Q: A tryptophan sits on a loop of the target, a DUF4240 domain-containing protein from Pseudonocardiaceae, and an 86-residue minibinder is modelled against it.

Target sequence: MPVESLDWLRADPERWAHVDYVRGVDDDGVPGDVNRSTRELVLGMLARDHLPDDAELVRYLLRQEIAAHEASWGYGDSLGAAALLLVDCGAVEDVWLVWQAKNANVDTFIGIDRELLFGAGVAETLEFVRASDHRDRDELLEYVNDGVPTEEDIRALLGWLREYHRF

Starting binder: MREKYKNLPPEIPSLREEAARLLKEKGYKMKGKDAEDMVDIIYDKAEEEGLSDEEIAEALEEIVERLEKGEPVDSAEIIARQKRKR

Here is the predicted structure of the unmutated complex.
């Protein structure tokens, strides 16, 4: 059954399996991502109508997009939309999931901007990462060392991304 | 310079170096990979997809153009477009 509404998904996390990355053959016989269109639909609905309590659903969707991009290559609009939605949720701890999305393949690394890592705030993110025992702590800090964005840089990027993804 | 690049038309190593230079300007370093490694991954994927030397050169040229313009690079789509031109 297709997803009927965001409220249908919000009501029961077991229903989130409808958006799972499932490796399979699409309608044209090409190996790919069985539920890609369903995730695109749900992400589009969230772009128009996401709530603070949607953070866990957004994390789930982003994990599915990451799995799809780790198993393939390219940089799909759905991955970018899921990352932007998660940044809009504002939890500094989600920097690690955005970092994972950025590192999913070469195209996602180029496509996800450095500024997106700081969506919860520059100082707040750096303080959190420096205090973290995450395995990628030193690598992320090295990556941003000579290019920490200003708050204005972040605001400009988020504004452009919201327009691009039709928020 | 990778040994395999010595036996290719010279435009390919040249475009590879330019793409890597542009990635370095943006500070791109993926998971312990430098900019040259990232371009080499794209080259290897184009080769795996069966692109000819001419098609690879055209794909790399498009990548350089997009990087110069600050546009997103989707190497899977660029390579797929080369295959569709056949």
């Amino acid at each position: 059954m297709p997803v009927e509404s965001l409220d249908w998904l919000r009501a029961d996390p077991e229903r989130w399996a409808h958006v799972d990355y499932v490796r399979g053959v699409d309608d044209d016989g090409v190996p790919g991502d069985v539920n890609r269109s369903t995730r695109e639909l749900v992400l589009g609905m969230l772009a128009r109508d996401h709530l603070p309590d949607d953070a866990e659903l957004v994390r789930y969707l982003l994990r599915q997009e990451i799995a799809a991009h780790e198993a393939s290559w390219g940089y799909g609009d759905s991955l970018g939309a899921a990352a932007l939605l998660l940044v809009d949720c504002g939890a500094v701890e989600d920097v690690w999931l955005v970092w994972q999305a950025k590192n999913a393949n070469v195209d996602t690394f180029i496509g996800i901007d450095r500024e997106l890592l700081f969506g919860a705030g520059v100082a707040e993110t750096l303080e959190f990462v420096r205090a973290s025992d995450h395995r990628d702590r030193d690598e992320l800090l090295e990556y941003v060392n000579d290019g920490v964005p200003t708050e204005e840089d972040i605001r400009a990027l988020l504004g452009w991304l919201r327009e691009y993804h039709r928020f | 310079m990778r040994e395999k690049y010595k036996n290719l038309p010279p435009e390919i190593p040249s475009l590879r170096e330019e793409a890597a230079r542009l990635l370095k300007e943006k500070g791109y370093k993926m998971k312990g990979k430098d900019a040259e490694d990232m371009v080499d991954i794209i080259y290897d994927k184009a080769e795996e997809e069966g692109l000819s030397d001419e098609e690879i050169a055209e794909a790399l040229e498009e990548i350089v153009e997009r990087l110069e313009k600050g546009e997103p690079v989707d190497s899977a789509e660029i390579i797929a477009r080369q295959k569709r031109k056949r």

What else makes up the site?

A: Besides that residue, Trp73, the target offers a hydrophobic patch of Val106, Phe109 and Ile110, with the acidic Asp107, Glu139 and Glu142 nearby. All structures and binding effects here are predicted by computer, not measured.

Q: The first trial mutates the binder with K29H+K31S+V73R. Lys29 forms a salt bridge with target Glu142, Lys31 hydrogen-bonds through its backbone to target Asn103 and Glu139, and Val73 rests on target Ile110. These mutations would impair predicted recognition. True?

A: True, and severely. No reliable bound arrangement emerges, so the new contacts are unknown and no single mutation can be blamed. The starting design remains the running best.

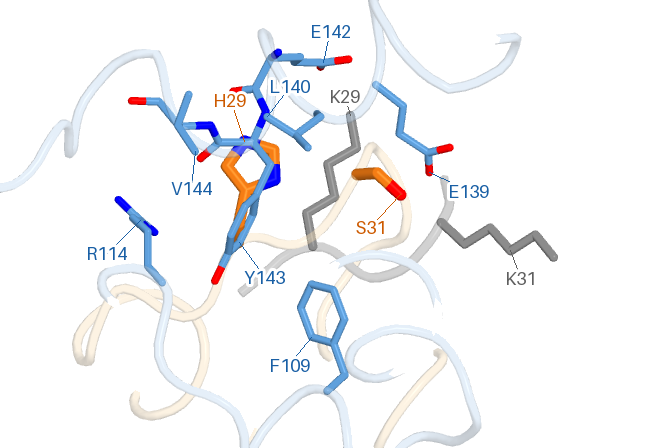
K31S and K29H laid onto the earlier pose near target Glu139 and Glu142, with old side chains gray, new ones orange and target residues blue. Only one of the repeated predictions is pictured each time, with dashes for its possible hydrogen bonds; only those that persist from model to model count as bonds in the text.

Q: R16M changes an arginine in the binder's first helix that has no steady target contact. What is the predicted consequence?

A: None. Methionine makes no steady contact either, and although binder Lys31 stops packing against target Glu139, the design fares about the same. The position probably lies too far away to matter, and the mutation is not kept.

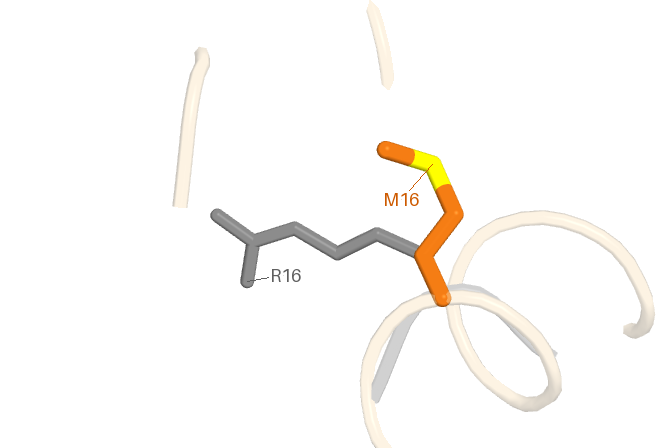
R16M, with no target residue close enough to be drawn.

Q: Lys45, in the binder's second helix, lies against target Trp73. Does K45R leave the predicted affinity intact?

A: Predicted affinity actually increases, making this the running best. Arginine lies against the same tryptophan, and its flat, charged guanidinium group may suit an aromatic face better than lysine's small amino group.

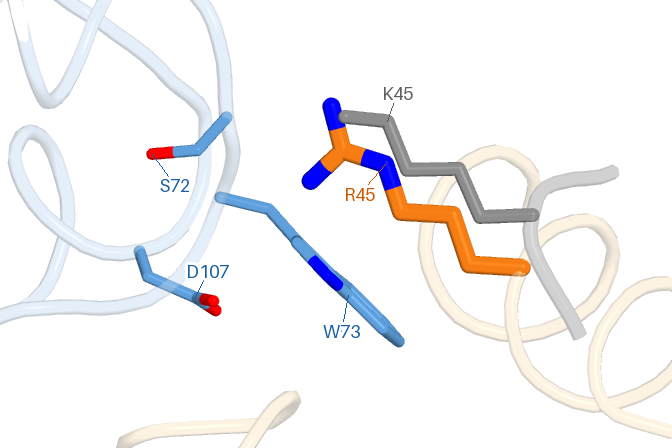
K45R beside target Ser72, Trp73 and Asp107.

Q: Binder Lys31 packs against target Glu139, Val73 against target Ile110, and Ile79 against target Trp73. Would K31H+V73Y+I79W strengthen the modelled grip?

A: No, it weakens greatly, and the binder finds no convincing placement. Three rings arriving together might crowd the interface, but their effects cannot be separated.

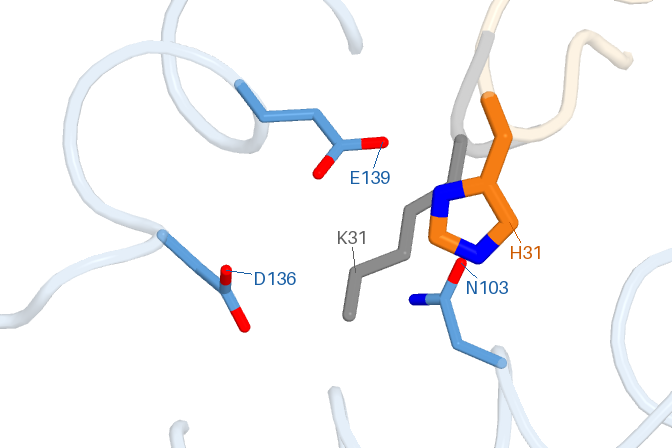
K31H with target Asn103, Asp136 and Glu139.

Q: Met38, in the binder's second helix, touches target Val106 and Ile110. Suppose M38I were introduced. What would happen to predicted binding?

A: It would probably weaken. Isoleucine touches target Phe109 and Ile110 but loses Val106, while binder Pro72 picks up target Trp160. A flexible, unbranched methionine seems to fit the patch better than a shorter, branched residue, so Met38 stays.

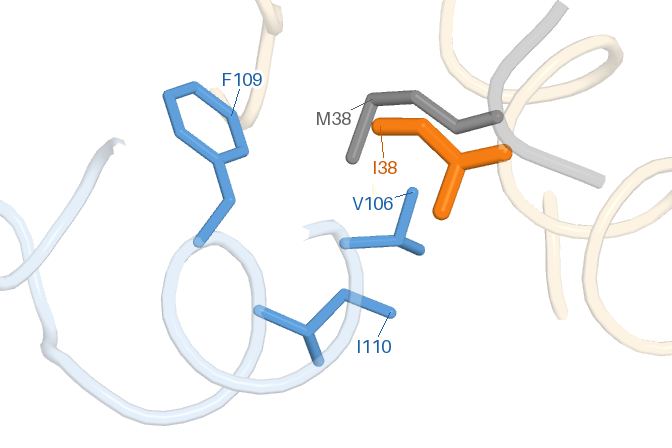
M38I against target Val106, Phe109 and Ile110.

Q: Next is E18R+L23M+E47I. Leu23, in the binder's first helix, leans on target Ile110, while its Glu18 and Glu47 have no steady target contact. This would impair predicted recognition. True?

A: Not true; predicted recognition improves greatly, and all three mutations join the running best. Met23 only grazes target Ile110, Arg18 and Ile47 make no steady contact, and binder Met30 gains packing against target Asn103. These contacts hardly explain so large a gain, and no mutation can be credited individually.

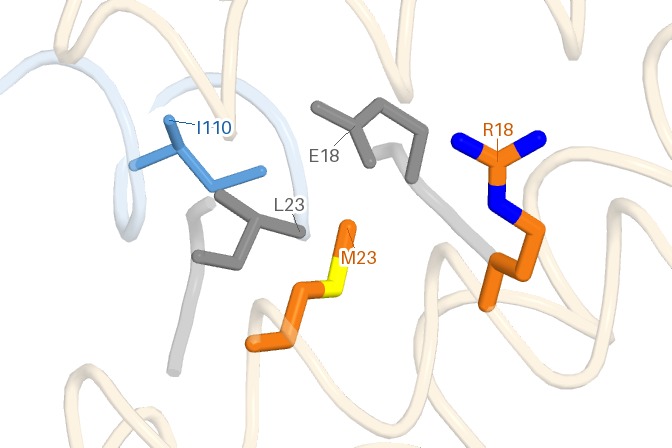
L23M and E18R, shown with target Ile110.

Q: K29Y replaces the binder's loop lysine that pairs with target Glu142. What verdict describes the predicted consequence?

A: Decline, and a steep one. Tyrosine settles against target Tyr143, but the salt bridge is gone. Aromatic packing apparently does not make up for the charge pair on this acidic edge.

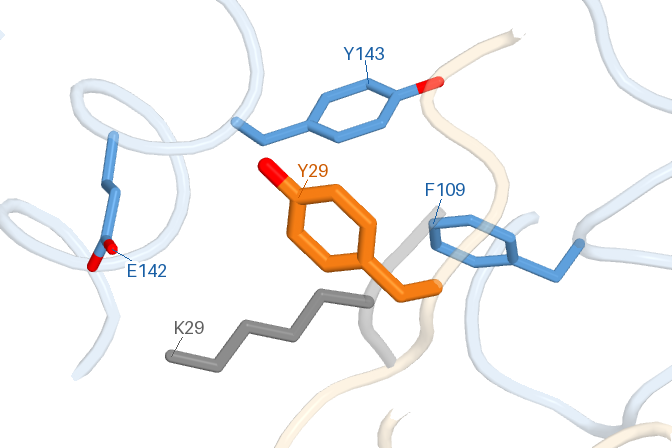
K29Y near target Phe109, Glu142 and Tyr143.

Q: Its neighbour in the binder loop, Tyr28, covers target Phe109 and Ile110. Is predicted affinity intact after Y28K?

A: No, it drops sharply. Lysine merely brushes target Tyr143. Binder Lys29 also loses its salt bridge, and binder Lys31 loses its backbone bond to target Asn103 and its packing against Asp136. New contacts from binder Met23 and Pro72 do not compensate. The ring probably both covers the hydrophobic patch and holds the loop in position.

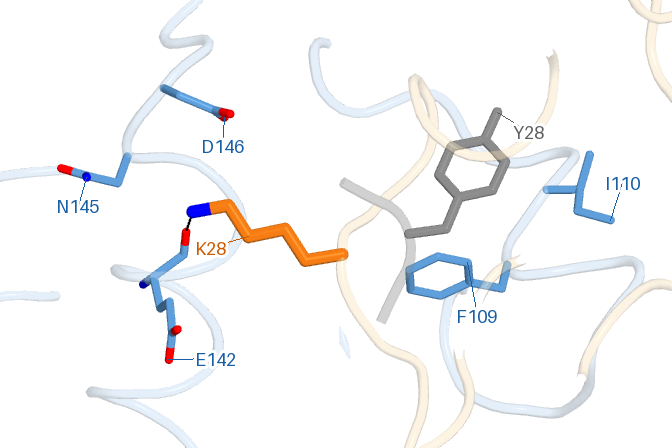
Y28K with target Phe109, Ile110 and Glu142.

Q: Binder Lys31 now packs against target Asn103, Asp136 and Glu139, with a backbone hydrogen bond to Asn103 and a salt bridge to Asp136. Would K31M tighten the predicted grip?

A: No, predicted binding stays roughly where it was, and lysine is retained. Methionine gives up the salt bridge but keeps the backbone bond and the packing, and also reaches target Trp99. This suggests the charge is dispensable when another long side chain fills the space.

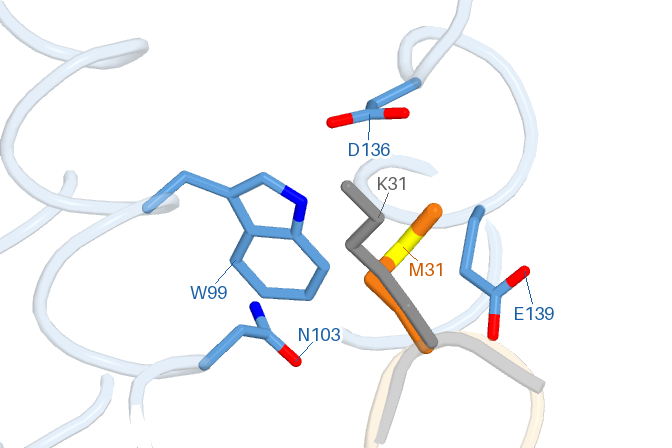
K31M among target Trp99, Asn103, Asp136 and Glu139.

Q: Glu49, in the binder's second helix, rests against target Trp73. Suppose it were changed by E49Q. What is expected for binding?

A: Probably little change at all, so Glu49 stays. Glutamine has nearly the same shape and touches the same tryptophan, which implies the contact does not depend on negative charge.

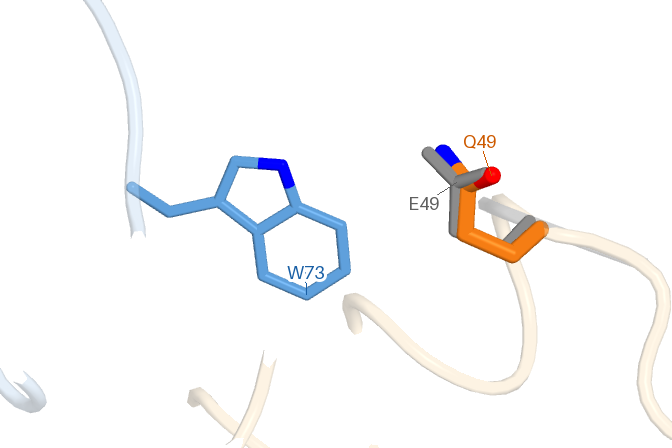
E49Q beside target Trp73.

Q: The binder's own position 73 is a loop valine touching target Ile110. V73F would impair predicted recognition. True?

A: Not true; predicted recognition improves, and this becomes the running best. Phenylalanine also sits on Ile110, probably burying more of its nonpolar surface. The gain comes even though binder Ala76 loses a backbone hydrogen bond to target Asp107.

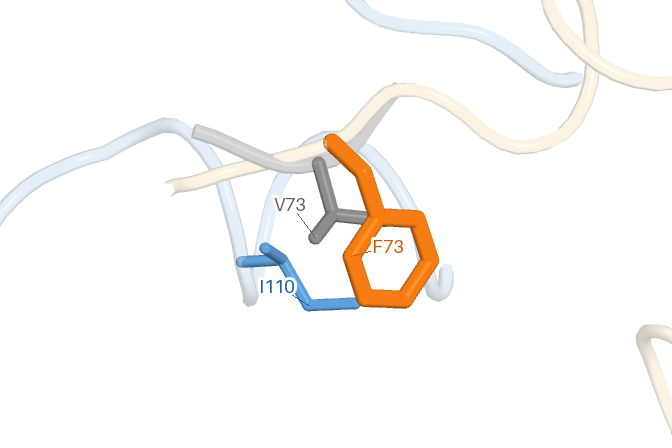
V73F against target Ile110.

Q: Binder Ile41 and Ile42 both press on target Val106, and Ile79, in the binder's fourth helix, on target Trp73. Give a verdict on the predicted effect of I41V+I42L+I79L.

A: Decline. Val41 and Leu42 still reach Val106, but Leu79 has no steady target contact. Losing the tryptophan contact is a plausible cause, though a poorer fit around Val106 could also contribute. The isoleucines stay.

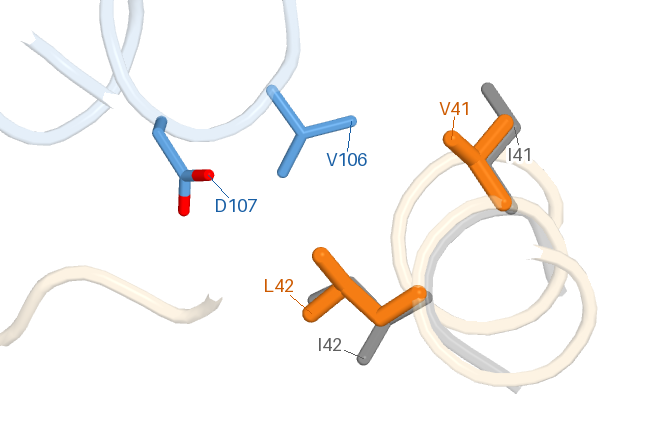
I41V and I42L near target Val106 and Asp107.

Q: Gly32, in the binder's loop, makes a backbone hydrogen bond to target Glu139. Does G32I preserve the predicted affinity?

A: No, it falls steeply, with no trustworthy model of the complex. Glycine can approach closely and adopt backbone angles that other residues resist, so a branched side chain may clash or distort the loop.

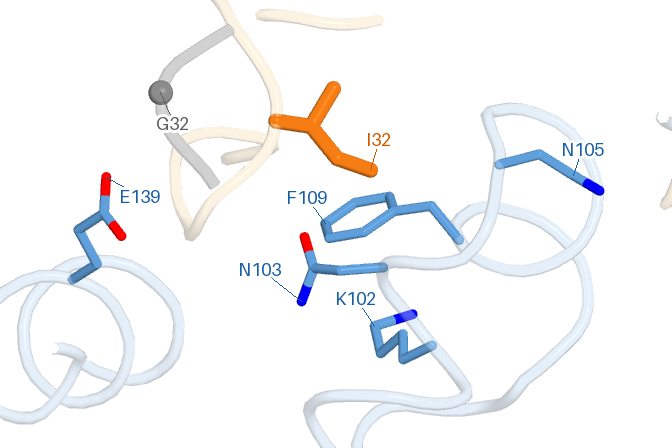
G32I laid onto the earlier pose near target Asn103, Asn105 and Glu139.

Q: Binder Lys29 packs against target Glu142 as well as forming a salt bridge with it. Would K29F strengthen the modelled hold?

A: No, the modelled hold weakens. Phenylalanine makes only glancing contact with target Phe109. As with tyrosine, the likely cost is the lost pairing with Glu142.

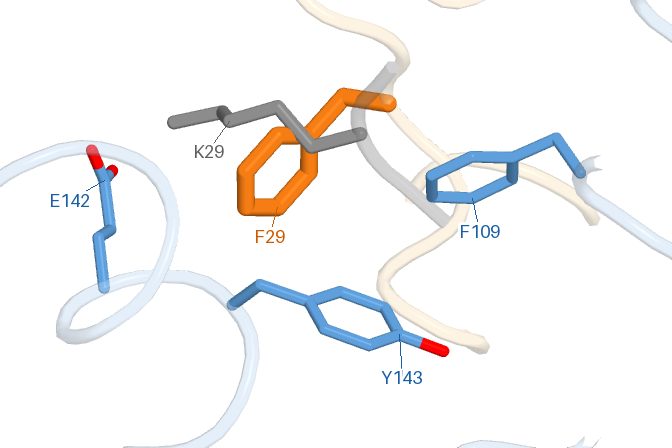
K29F near target Phe109, Glu142 and Tyr143.

Q: Ser75, in the binder's fourth helix, hydrogen-bonds to target Asp107 through both backbone and side chain. Suppose S75N were introduced. What would the predicted binding do?

A: It would probably weaken. Asparagine keeps those bonds and adds packing against target Trp73 and Asp107, and binder Ala76 regains its backbone bond to Asp107. The contacts do not explain the decline, though the larger side chain may fit less comfortably. Serine stays.

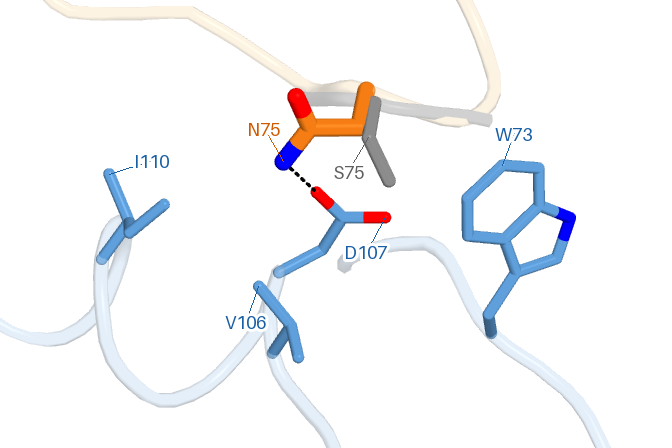
S75N among target Trp73, Val106, Asp107 and Ile110.

Q: Gly27, in the binder's loop, is only just in reach of target Tyr143. G27W would impair predicted recognition. True?

A: True, and by a wide margin. The new tryptophan lies against target Asp146, a poor partner for a large, mostly nonpolar ring. Replacing glycine may also strain the turn leading into binder Tyr28.

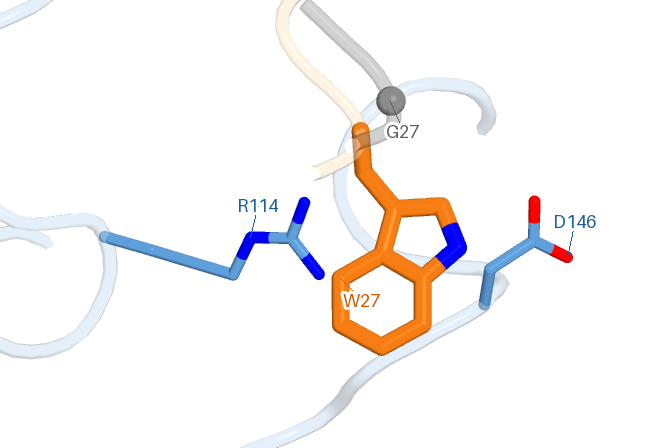
G27W with target Arg114 and Asp146.

Q: Binder Gly32 bonds through its backbone to target Glu139, while Ala76 and Ile79 both touch target Trp73. What is predicted for G32Q+A76P+I79L?

A: Decline, a large one, and no dependable pose remains. The result is consistent with the earlier setbacks involving Gly32 and I79L, and proline removes a backbone hydrogen-bond donor, but the trial isolates none of these.

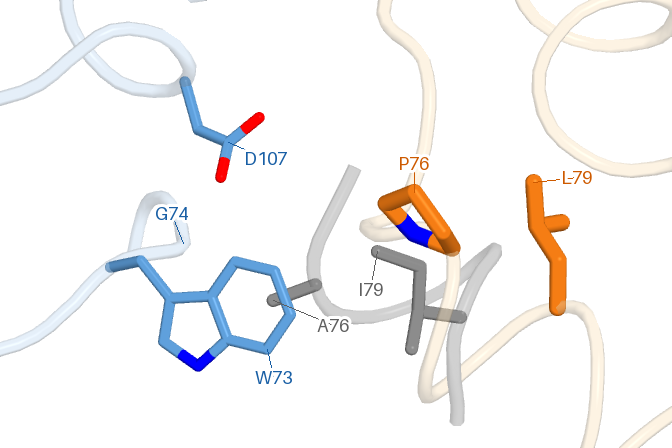
A76P and I79L laid onto the earlier pose near target Trp73, Gly74 and Asp107.

Q: Binder Lys29 pairs with target Glu142, Glu49 rests on target Trp73, and Phe73 on target Ile110. Does K29R+E49R+F73Y leave predicted affinity intact?

A: No, it drops a long way. Arg29 keeps the salt bridge, bonds to the backbone of target Glu142 and touches target Phe109 and Tyr143, while Arg49 and Tyr73 keep their predecessors' partners. Binder Met23, Gly27 and Tyr28 gain contacts, but binder Met30 loses target Asn103, and binder Asp74 loses its bond to target Tyr75 and its packing against Asp107. No single cause stands out, but keeping the charge pair evidently does not protect this combination.

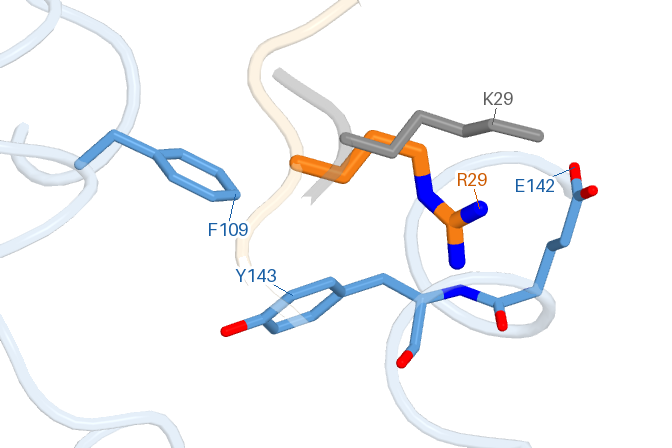
K29R near target Phe109, Glu142 and Tyr143.

Q: Which design is best overall?

A: The one carrying E18R+L23M+K45R+E47I+V73F. It is predicted to bind far better than the start, and its interface is modelled with confidence.

Final binder: MREKYKNLPPEIPSLRERAARLMKEKGYKMKGKDAEDMVDIIYDRAIEEGLSDEEIAEALEEIVERLEKGEPFDSAEIIARQKRKR

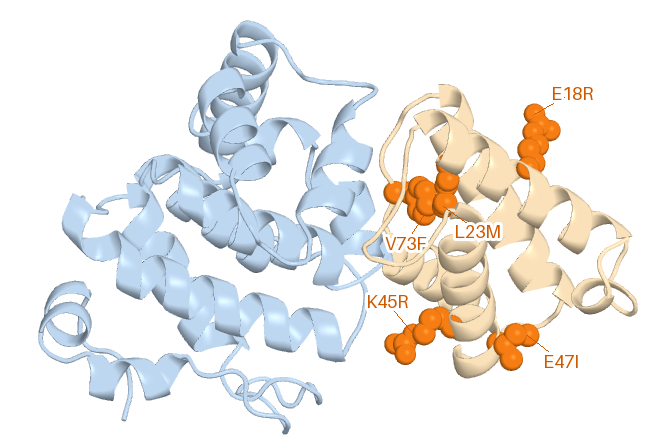
The whole final complex, with the target pale blue, the binder pale orange and the side chains that differ from the start as orange spheres.

Q: What does this target want from a binder?

A: The predictions favor nonpolar cover over target Val106, Phe109 and Ile110. The binder supplies it with aromatic rings at Tyr28 and Phe73, flexible methionines at 30 and 38, and isoleucines at 41 and 42. Around target Trp73, they favor arginine over lysine at binder position 45, alongside Ala76, Ile79 and either glutamate or glutamine at 49.

At the acidic edges, the predictions favor binder Lys29 paired with target Glu142, the small Ser75 bonded to target Asp107, and Gly32 with its backbone against target Glu139. Binder position 31 accepts lysine or methionine, both keeping the backbone bond to target Asn103. Arg18, Met23 and Ile47 are favored as a set, for reasons the contacts leave open.

The changes to avoid in the binder are bulk in place of Gly27 or Gly32, lysine at 28, an aromatic ring at 29, isoleucine at 38 and asparagine at 75. Extra contacts alone do not reliably improve predicted binding.